How can a small protein grip a surface that mixes oily side chains with charged ones? Covering the first can repay binding, while burying the second without a partner is costly. That is the problem posed by this site on an RNA helicase from Gammaproteobacteria, and the binder is an 80-residue minibinder. The structures are all modelled, so every effect on binding is a prediction rather than a measurement.

Target sequence: MDPRLARMVLEAQKHGCVREAMIITSALSIQDPRERPMDKQQASDEKHRRFHDKESDFLAFVNLWNYLGEQQKALSSNQFRRQCRVDFLNYLRVREWQDIYTQLRQVVKELGIPVNSEPAEYREIHIALLTGLLSHIGMKDAEKQEYTGARNARFSIFPRLRVVQETTQVDHGC

Starting binder: MSEKELLYEFIKNRAEFVYKFSNSDGDEIIIYLTPEGDVLLNLGGRNIFMREPPDFVEEIKEILAEAAKGNYTVEIRKRR

Modelled complex:
């Protein structure tokens, strides 16, 4: 299993959003299952609008996940595959998303980590995901430095970039 | 261009702060923050939008500032 995903779940435990974190990090591990075919852009946008969340693309993945769960309960396997096509969802990517989620849930169960039964507050979800993603990137470099033997560890933090001066929106000949 | 793509470009153009975190494996996260509370994450080319109240944007800035002390290559750009 990708250690990045496990790290995300552990961070989510601190914020009470393990369920949402498993859904979202699994979604980030695959190509977006929402398809927007060139000849069907308006139709696909209309279908996908039901998953939209006006404040969070992360919550949109949770909405989609919940919808897919309800469809899978209501439909046979063949009907579910057809429903994905009707909804402009890539079925193979949906299955991959579900497979990764199942792996995460097994790890969570083995570690004894409780999964929240009530929807978590969206601020907690956002903090957990942001912190977890950043920690993963930093952890990989630290692990490499540890294994290669200590050197003067250097993380190049570039100075603040030049502040963009006002280009006057006007100025020339108008 | 879709409505979402227009939103993402709008946020990138209005961002007051842009943070870029990367590591030696080429993983990168770019965070755009607007004064209005729009947050855009770019995760290796994938855009994720979040809207936050202004007090939460300040908390996010604190999280990012603390993270910038960690094991990353960090670029921070402030715009007017």
């Amino acid at each position: 299993m990708d250690p990045r995903l496990a790290r995300m779940v552990l961070e989510a435990q601190k914020h009470g959003c393990v369920r949402e974190a498993m859904i979202i990090t699994s979604a980030l591990s695959i190509q977006d299952p929402r398809e927007r075919p060139m000849d069907k852009q308006q139709a696909s946008d209309e279908k996908h609008r039901r998953f939209h969340d006006k404040e969070s693309d992360f919550l949109a993945f949770v909405n989609l996940w919940n919808y897919l769960g309800e469809q899978q309960k209501a439909l046979s396997s063949n009907q579910f595959r057809r429903q994905c096509r009707v909804d402009f969802l890539n079925y193979l990517r949906v299955r991959e998303w579900q497979d990764i989620y199942t792996q995460l849930r097994q790890v969570v169960k083995e570690l004894g980590i409780p999964v929240n039964s009530e929807p978590a507050e969206y601020r907690e979800i956002h903090i957990a995901l942001l912190t977890g993603l950043l920690s993963h990137i930093g952890m990989k470099d630290a692990e490499k430095q540890e294994y290669t033997g200590a050197r003067n560890a250097r993380f190049s933090i570039f100075p603040r970039l030049r502040v963009v001066q006002e280009t006057t929106q006007v100025d020339h000949g108008c | 261009m879709s409505e979402k793509e227009l939103l993402y470009e709008f946020i990138k153009n209005r961002a007051e702060f842009v943070y870029k975190f990367s590591n030696s494996d080429g993983d990168e996260i770019i965070i755009y923050l607007t004064p209005e509370g729009d947050v855009l994450l770019n995760l290796g080319g994938r855009n994720i939008f979040m809207r936050e109240p202004p007090d939460f944007v300040e908390e996010i800035k604190e999280i990012l500032a603390e993270a910038a002390k960690g094991n990353y290559t960090v670029e921070i750009r402030k715009r007017r």

Each step mutates the reference, the best design so far. Mutated residues belong to the binder, and the residues they contact belong to the target.

## Step 1

Q: Arg46 hydrogen-bonds to the backbone of Ala27, Leu28 and Ile30, Arg51 pairs backbones with Glu55, and Leu64 rests on Leu130. Is R46I+R51F+L64N predicted to bind less well than the reference?

A: Yes, less well, so the reference stays. Phe51 keeps the backbone pairing, but Ile46 only touches Leu161 and Asn64 loses steady contact. Giving up arginine's hydrogen bonds and leucine's packing probably costs binding.

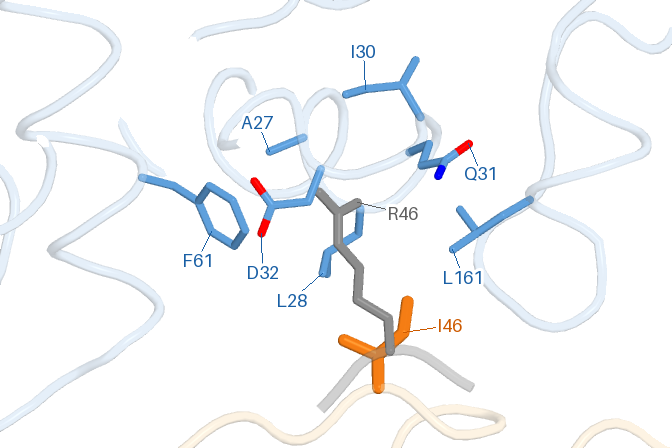
R46I near target Ala27, Leu28, Ile30 and Leu161, with the old side chain gray, the new one orange and target residues blue. The close-ups each come from a single predicted structure, whose polar contacts are dashed; some don't hold up in repeat predictions, and the text doesn't count them.

## Step 2

Q: Arg51 pairs with Glu55, Phe56 lies against Arg123, His126 and Ile127, and Ala67 grazes Leu134. Could you say whether R51K+F56Y+A67S is predicted to favour binding?

A: It is about neutral and is not kept. Lys51 adds a backbone hydrogen bond to Tyr122, Ser67 meets Leu134, and Tyr56 retains only Arg123. Gains and losses seem to cancel.

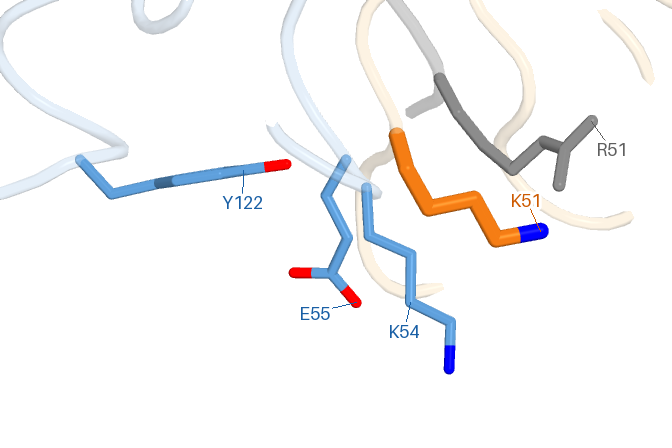
R51K beside target Lys54, Glu55 and Tyr122.

## Step 3

Q: Phe21 covers Leu134, Asn23 hydrogen-bonds to the Ile137 backbone, and Arg79 has no steady partner. How would F21L+N23Q+R79V change the modelled interaction?

A: It would weaken it, and the reference stands. The pose shifts, Leu21 and Gln23 both rest on Ile137, and the hydrogen bond disappears. A smaller side chain at 21 and a longer one at 23 may fit this edge poorly.

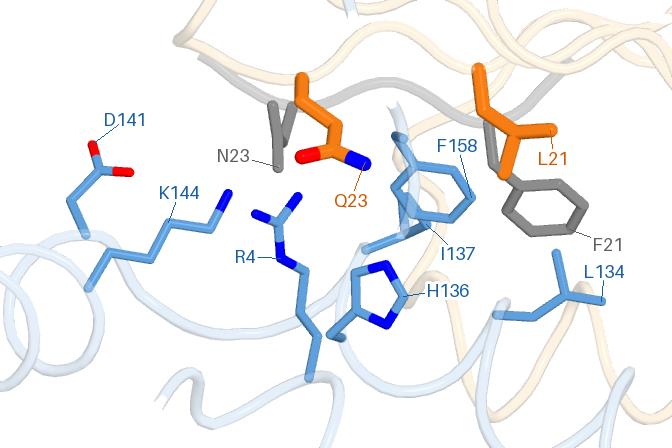
N23Q and F21L near target Leu134 and Ile137.

## Step 4

Q: Asn23 bonds to Ile137, Phe56 touches Arg123, His126 and Ile127, and Val74 and Ile76 make no steady contact. Does N23D+F56L+V74I+I76K push predicted affinity up or down?

A: Down, so it is dropped. Asp23 only brushes Arg4, and Leu56 keeps just Ile127. Aspartate lacks asparagine's hydrogen-bond donor, a plausible cause, though the other mutations may contribute.

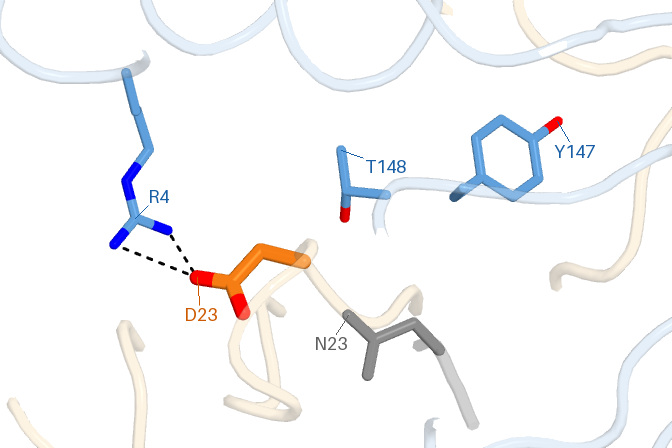
N23D near target Arg4, Tyr147 and Thr148, with the old binder laid onto the new pose.

## Step 5

Q: Tyr8 hydrogen-bonds to Asp57, Ile48 sits on Asp57 and Phe58, Arg51 pairs with Glu55, and Lys78 lacks a steady partner. Hypothetically, would Y8M+I48S+R51N+K78Q make binding worse or better?

A: Far worse, the prediction says, and the reference remains. No reliable binding arrangement emerges, so new contacts cannot be read. Methionine cannot replace tyrosine's hydroxyl, nor serine isoleucine's oily bulk, which may undermine the hold around Asp57 and Phe58.

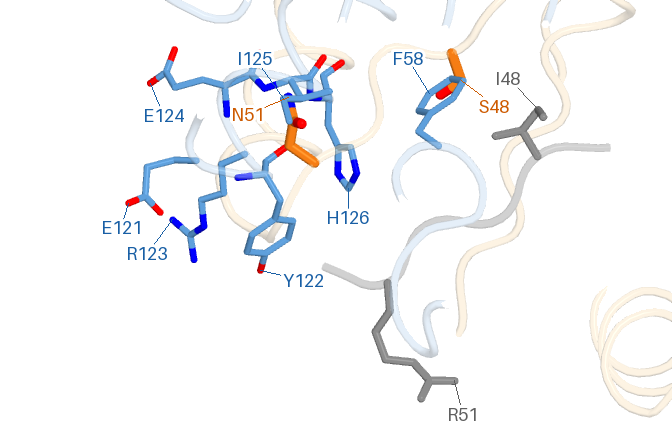
I48S and R51N near target Phe58, Tyr122 and His126, with the variant laid onto the earlier pose.

## Step 6

Q: Asn47 grazes Asp57, Phe49 pairs backbones with Asp57 and touches Glu55, and Phe56 lies on Arg123, His126 and Ile127. Is N47E+F49Y+F56L predicted to bind less well?

A: No, about as well, leaving the reference unchanged. Tyr49 preserves the backbone bonds, which need no particular side chain. Leu56 holds Arg123 and Ile127, so a ring there seems dispensable.

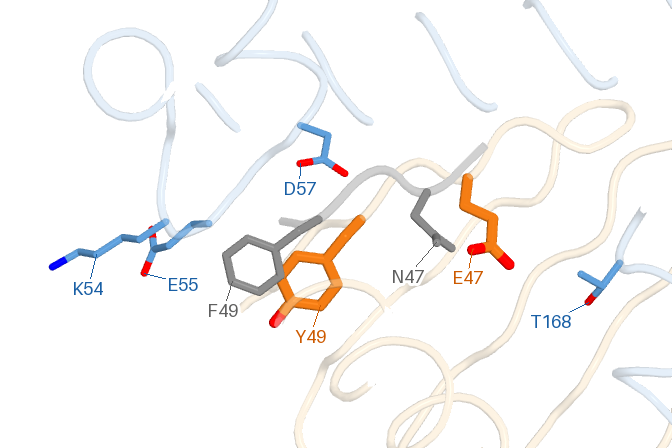
F49Y and N47E beside target Glu55 and Asp57.

## Step 7

Q: Ser2 skims Arg36, Asp25 forms a salt bridge with Lys144, and Phe56 touches Arg123, His126 and Ile127. Tyr72 bonds to Leu134's backbone and covers Ile137 and Gly138. Is S2F+D25S+F56M+Y72E favourable in the model?

A: It is roughly neutral and is not adopted. Ser25 and Glu72 lose their contacts, while Met56 keeps Arg123 and Ile127. The binder's Glu59 gains a salt bridge to target Arg123, perhaps compensating.

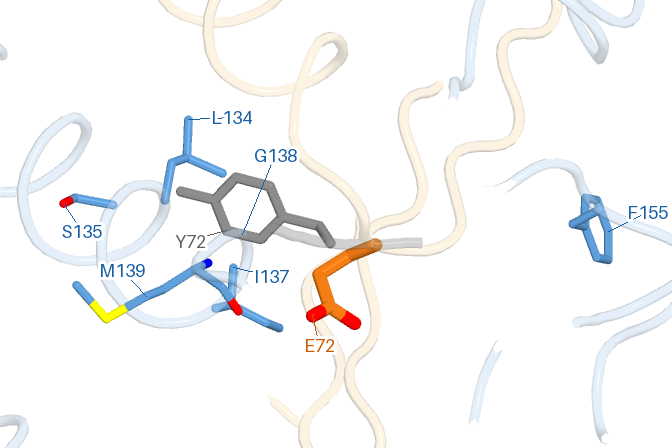
Y72E near target Leu134, Ile137 and Gly138.

## Step 8

Q: Phe21 rests on Leu134, Asp25 pairs with Lys144, and Ile63 touches Ile127. How would F21H+D25F+I63K alter predicted binding?

A: It would weaken it, so the reference holds. His21 and Phe25 find no steady partner, and Lys63 lies against Leu134. Polar replacements at 21 and 63 probably suit this oily surface poorly.

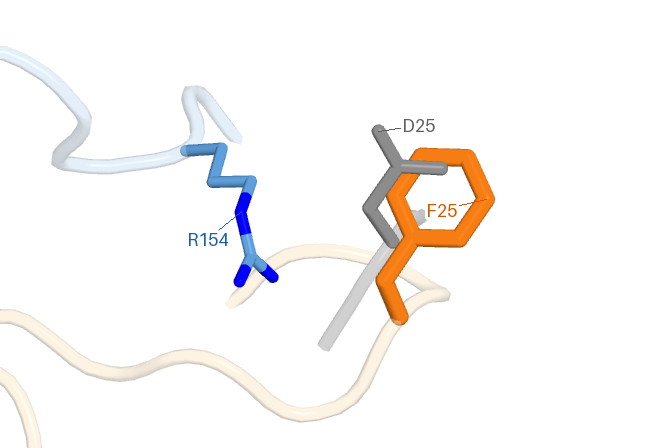
D25F near target Arg154, with the old binder laid onto the new pose.

## Step 9

Q: Phe21 covers Leu134, Leu64 covers Leu130, and Arg77 has no steady contact. Which way does F21K+L64A+R77W push predicted affinity?

A: Down, and it is set aside. Lys21 bonds to Leu134's backbone, Ala64 only grazes Leu134, and Trp77 reaches Arg160, Leu161 and Arg162. These contacts apparently cannot replace the lost hydrophobic packing.

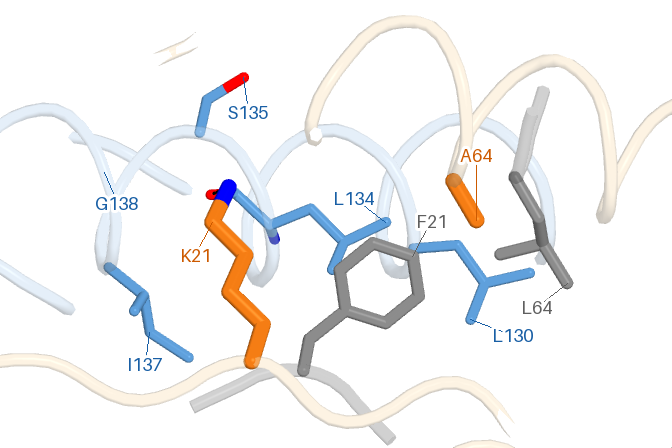
F21K and L64A near target Leu130, Leu134 and Ile137.

## Step 10

Q: Asp25 pairs with Lys144, Arg46 bonds to the backbone around Leu28, and Met50 lies against Phe58 and His126. Would D25Y+R46Y+M50K make modelled binding worse or better?

A: Much worse, so the reference stays. The model finds no convincing placement for this binder. Putting a charge beside Phe58 and removing arginine's hydrogen bonds are both plausible causes, but cannot be separated.

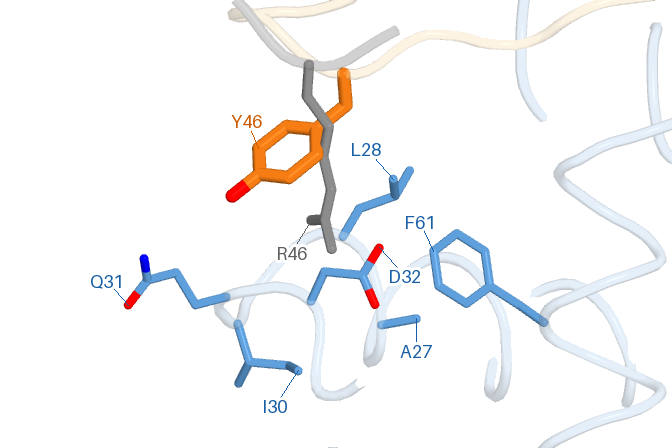
R46Y near target Ala27, Leu28 and Ile30, with the variant laid onto the earlier pose.

## Step 11

Q: Glu52 hydrogen-bonds to His126, while Ala65, Gly70 and Thr73 make no steady contact. Is E52M+A65E+G70K+T73N predicted to bind less well?

A: No, better, and all four mutations enter the new reference. Met52 lies against His126, suggesting that nonpolar contact suits this spot. The other three still have no steady partner, but the pose shifts and they may help indirectly.

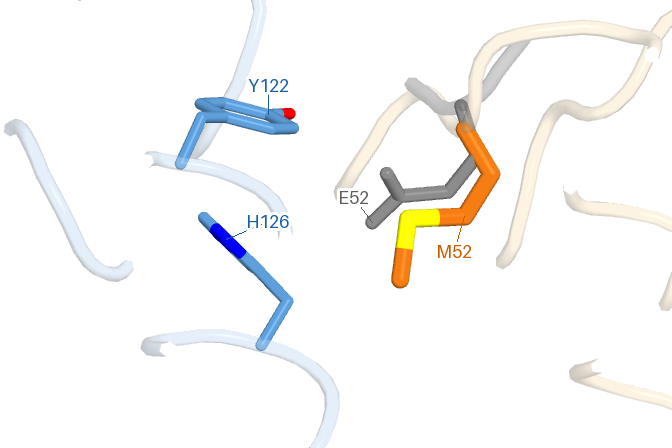
E52M beside target Tyr122 and His126, with the old binder laid onto the new pose.

## Step 12

Q: Asp27 touches Ile137 and Phe158, Glu28 sits near the like-charged Glu166, Asn47 grazes Asp57, and Asn71 skims Ile137 and Gly138. Is D27E+E28W+N47E+N71Q expected to favour binding?

A: It is about neutral and is not carried forward. Glu27 gains a salt bridge to Arg4 and a hydrogen bond to His136, and Gln71 bonds to Leu134's backbone. Lost packing, such as the binder's Phe21 on target Ile137, may offset these gains.

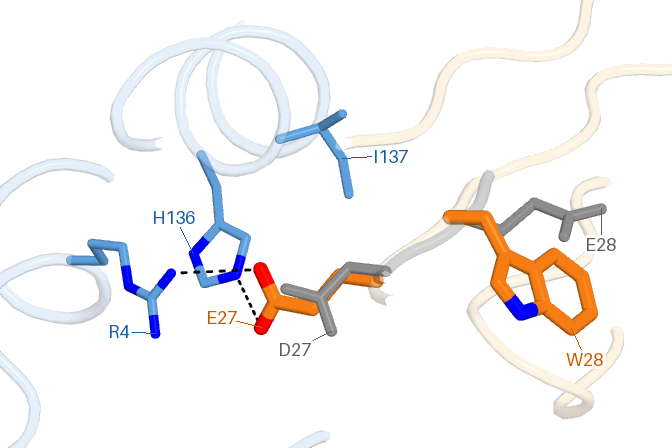
D27E and E28W near target Arg4, His136 and Ile137, with the old binder laid onto the new pose.

## Step 13

Q: Leu41 rests on Phe58, Asn47 grazes Asp57, and Asp55 forms a salt bridge with Arg123. How would L41S+N47D+D55S change the predicted interaction?

A: It would weaken it greatly, so the reference is retained. Ser41 only brushes Leu130, Asp47 still grazes Asp57, and Ser55 loses the bridge. Serine is probably too small and polar to cover Phe58, though the charge changes may also matter.

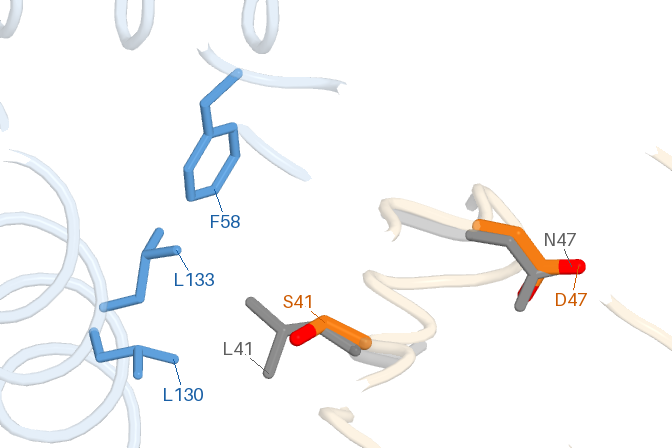
L41S and N47D, with target Phe58, Leu130 and Leu133.

## Step 14

Q: Phe49 pairs backbones with Asp57, Met50 touches Phe58 and His126, and Asn71 skims Ile137 and Gly138. Does F49Y+M50F+N71A move computed affinity up or down?

A: Up, and this becomes the reference. Tyr49 keeps the backbone bonds, Ala71 has no steady contact, and Phe50 meets Ser56 as well as Phe58 and His126. Its ring may fill the space better, although no variant tests it alone.

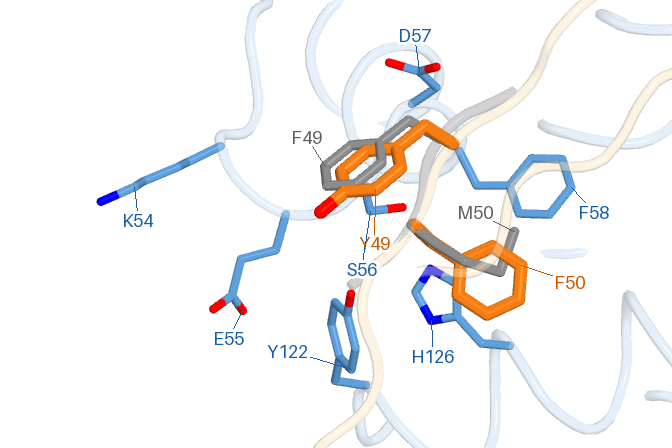
F49Y and M50F beside target Ser56, Asp57, Phe58 and His126.

## Step 15

Q: Ile29 lies on Leu133 and Ile137, Phe50 on Ser56, Phe58 and His126, and Phe56 on Arg123. Would I29F+F50K+F56Q make predicted binding worse or better?

A: Far worse, and it is discarded. Phe29 adds Leu134, but Gln56 hardly reaches Arg123 and Lys50 trades Phe58 for Tyr122. As in step 10, lysine at 50 accompanies a large drop, suggesting that this spot wants a nonpolar side chain.

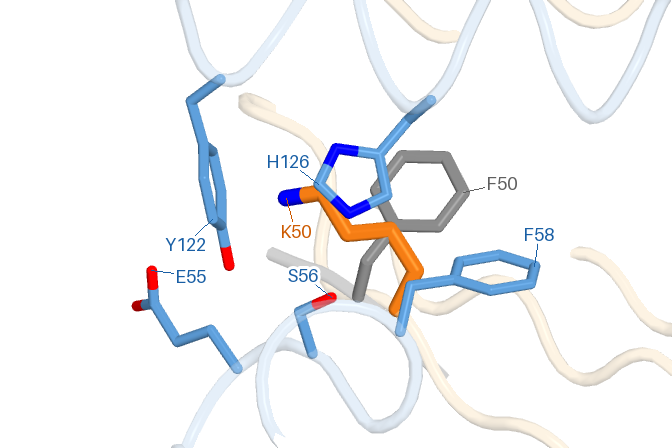
F50K near target Ser56, Phe58, Tyr122 and His126.

## What the target wants

The best design comes from step 14, carries F49Y+M50F+E52M+A65E+G70K+N71A+T73N, and is predicted to bind better than the start.

Final binder: MSEKELLYEFIKNRAEFVYKFSNSDGDEIIIYLTPEGDVLLNLGGRNIYFRMPPDFVEEIKEILEEAAKKAYNVEIRKRR

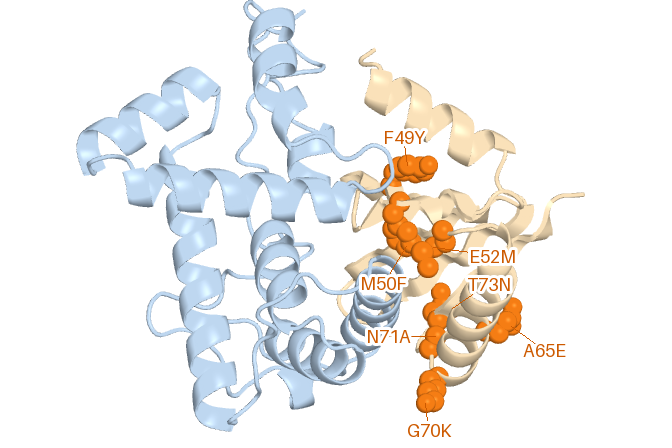
The final complex, with the target pale blue, the binder pale orange and side chains that differ from the start as orange spheres.

Because mutations come in groups, lessons about single positions are inferences. The predictions favour hydrophobic binder residues at the centre: Leu41, Ile48 and Phe50 around target Phe58, Met52 by target Tyr122 and Arg123, and Phe21 and Leu64 on target Leu134. Position 56 appears to accept several bulky, largely nonpolar side chains.

They also favour keeping the polar anchors. Binder residues 49 and 51 pair backbones with target Asp57 and Glu55, and binder Tyr8 hydrogen-bonds to that same aspartate. The binder's Asn23 and Arg46 donate hydrogen bonds to the target backbone at Ile137 and around Leu28, respectively. Binder Asp25 and Tyr72 seem more negotiable.

The predictions argue against lysine at binder position 50, against replacing Asn23 or Arg46, and against small or polar side chains at 21, 41, 48 and 64, where the target offers an oily surface to cover.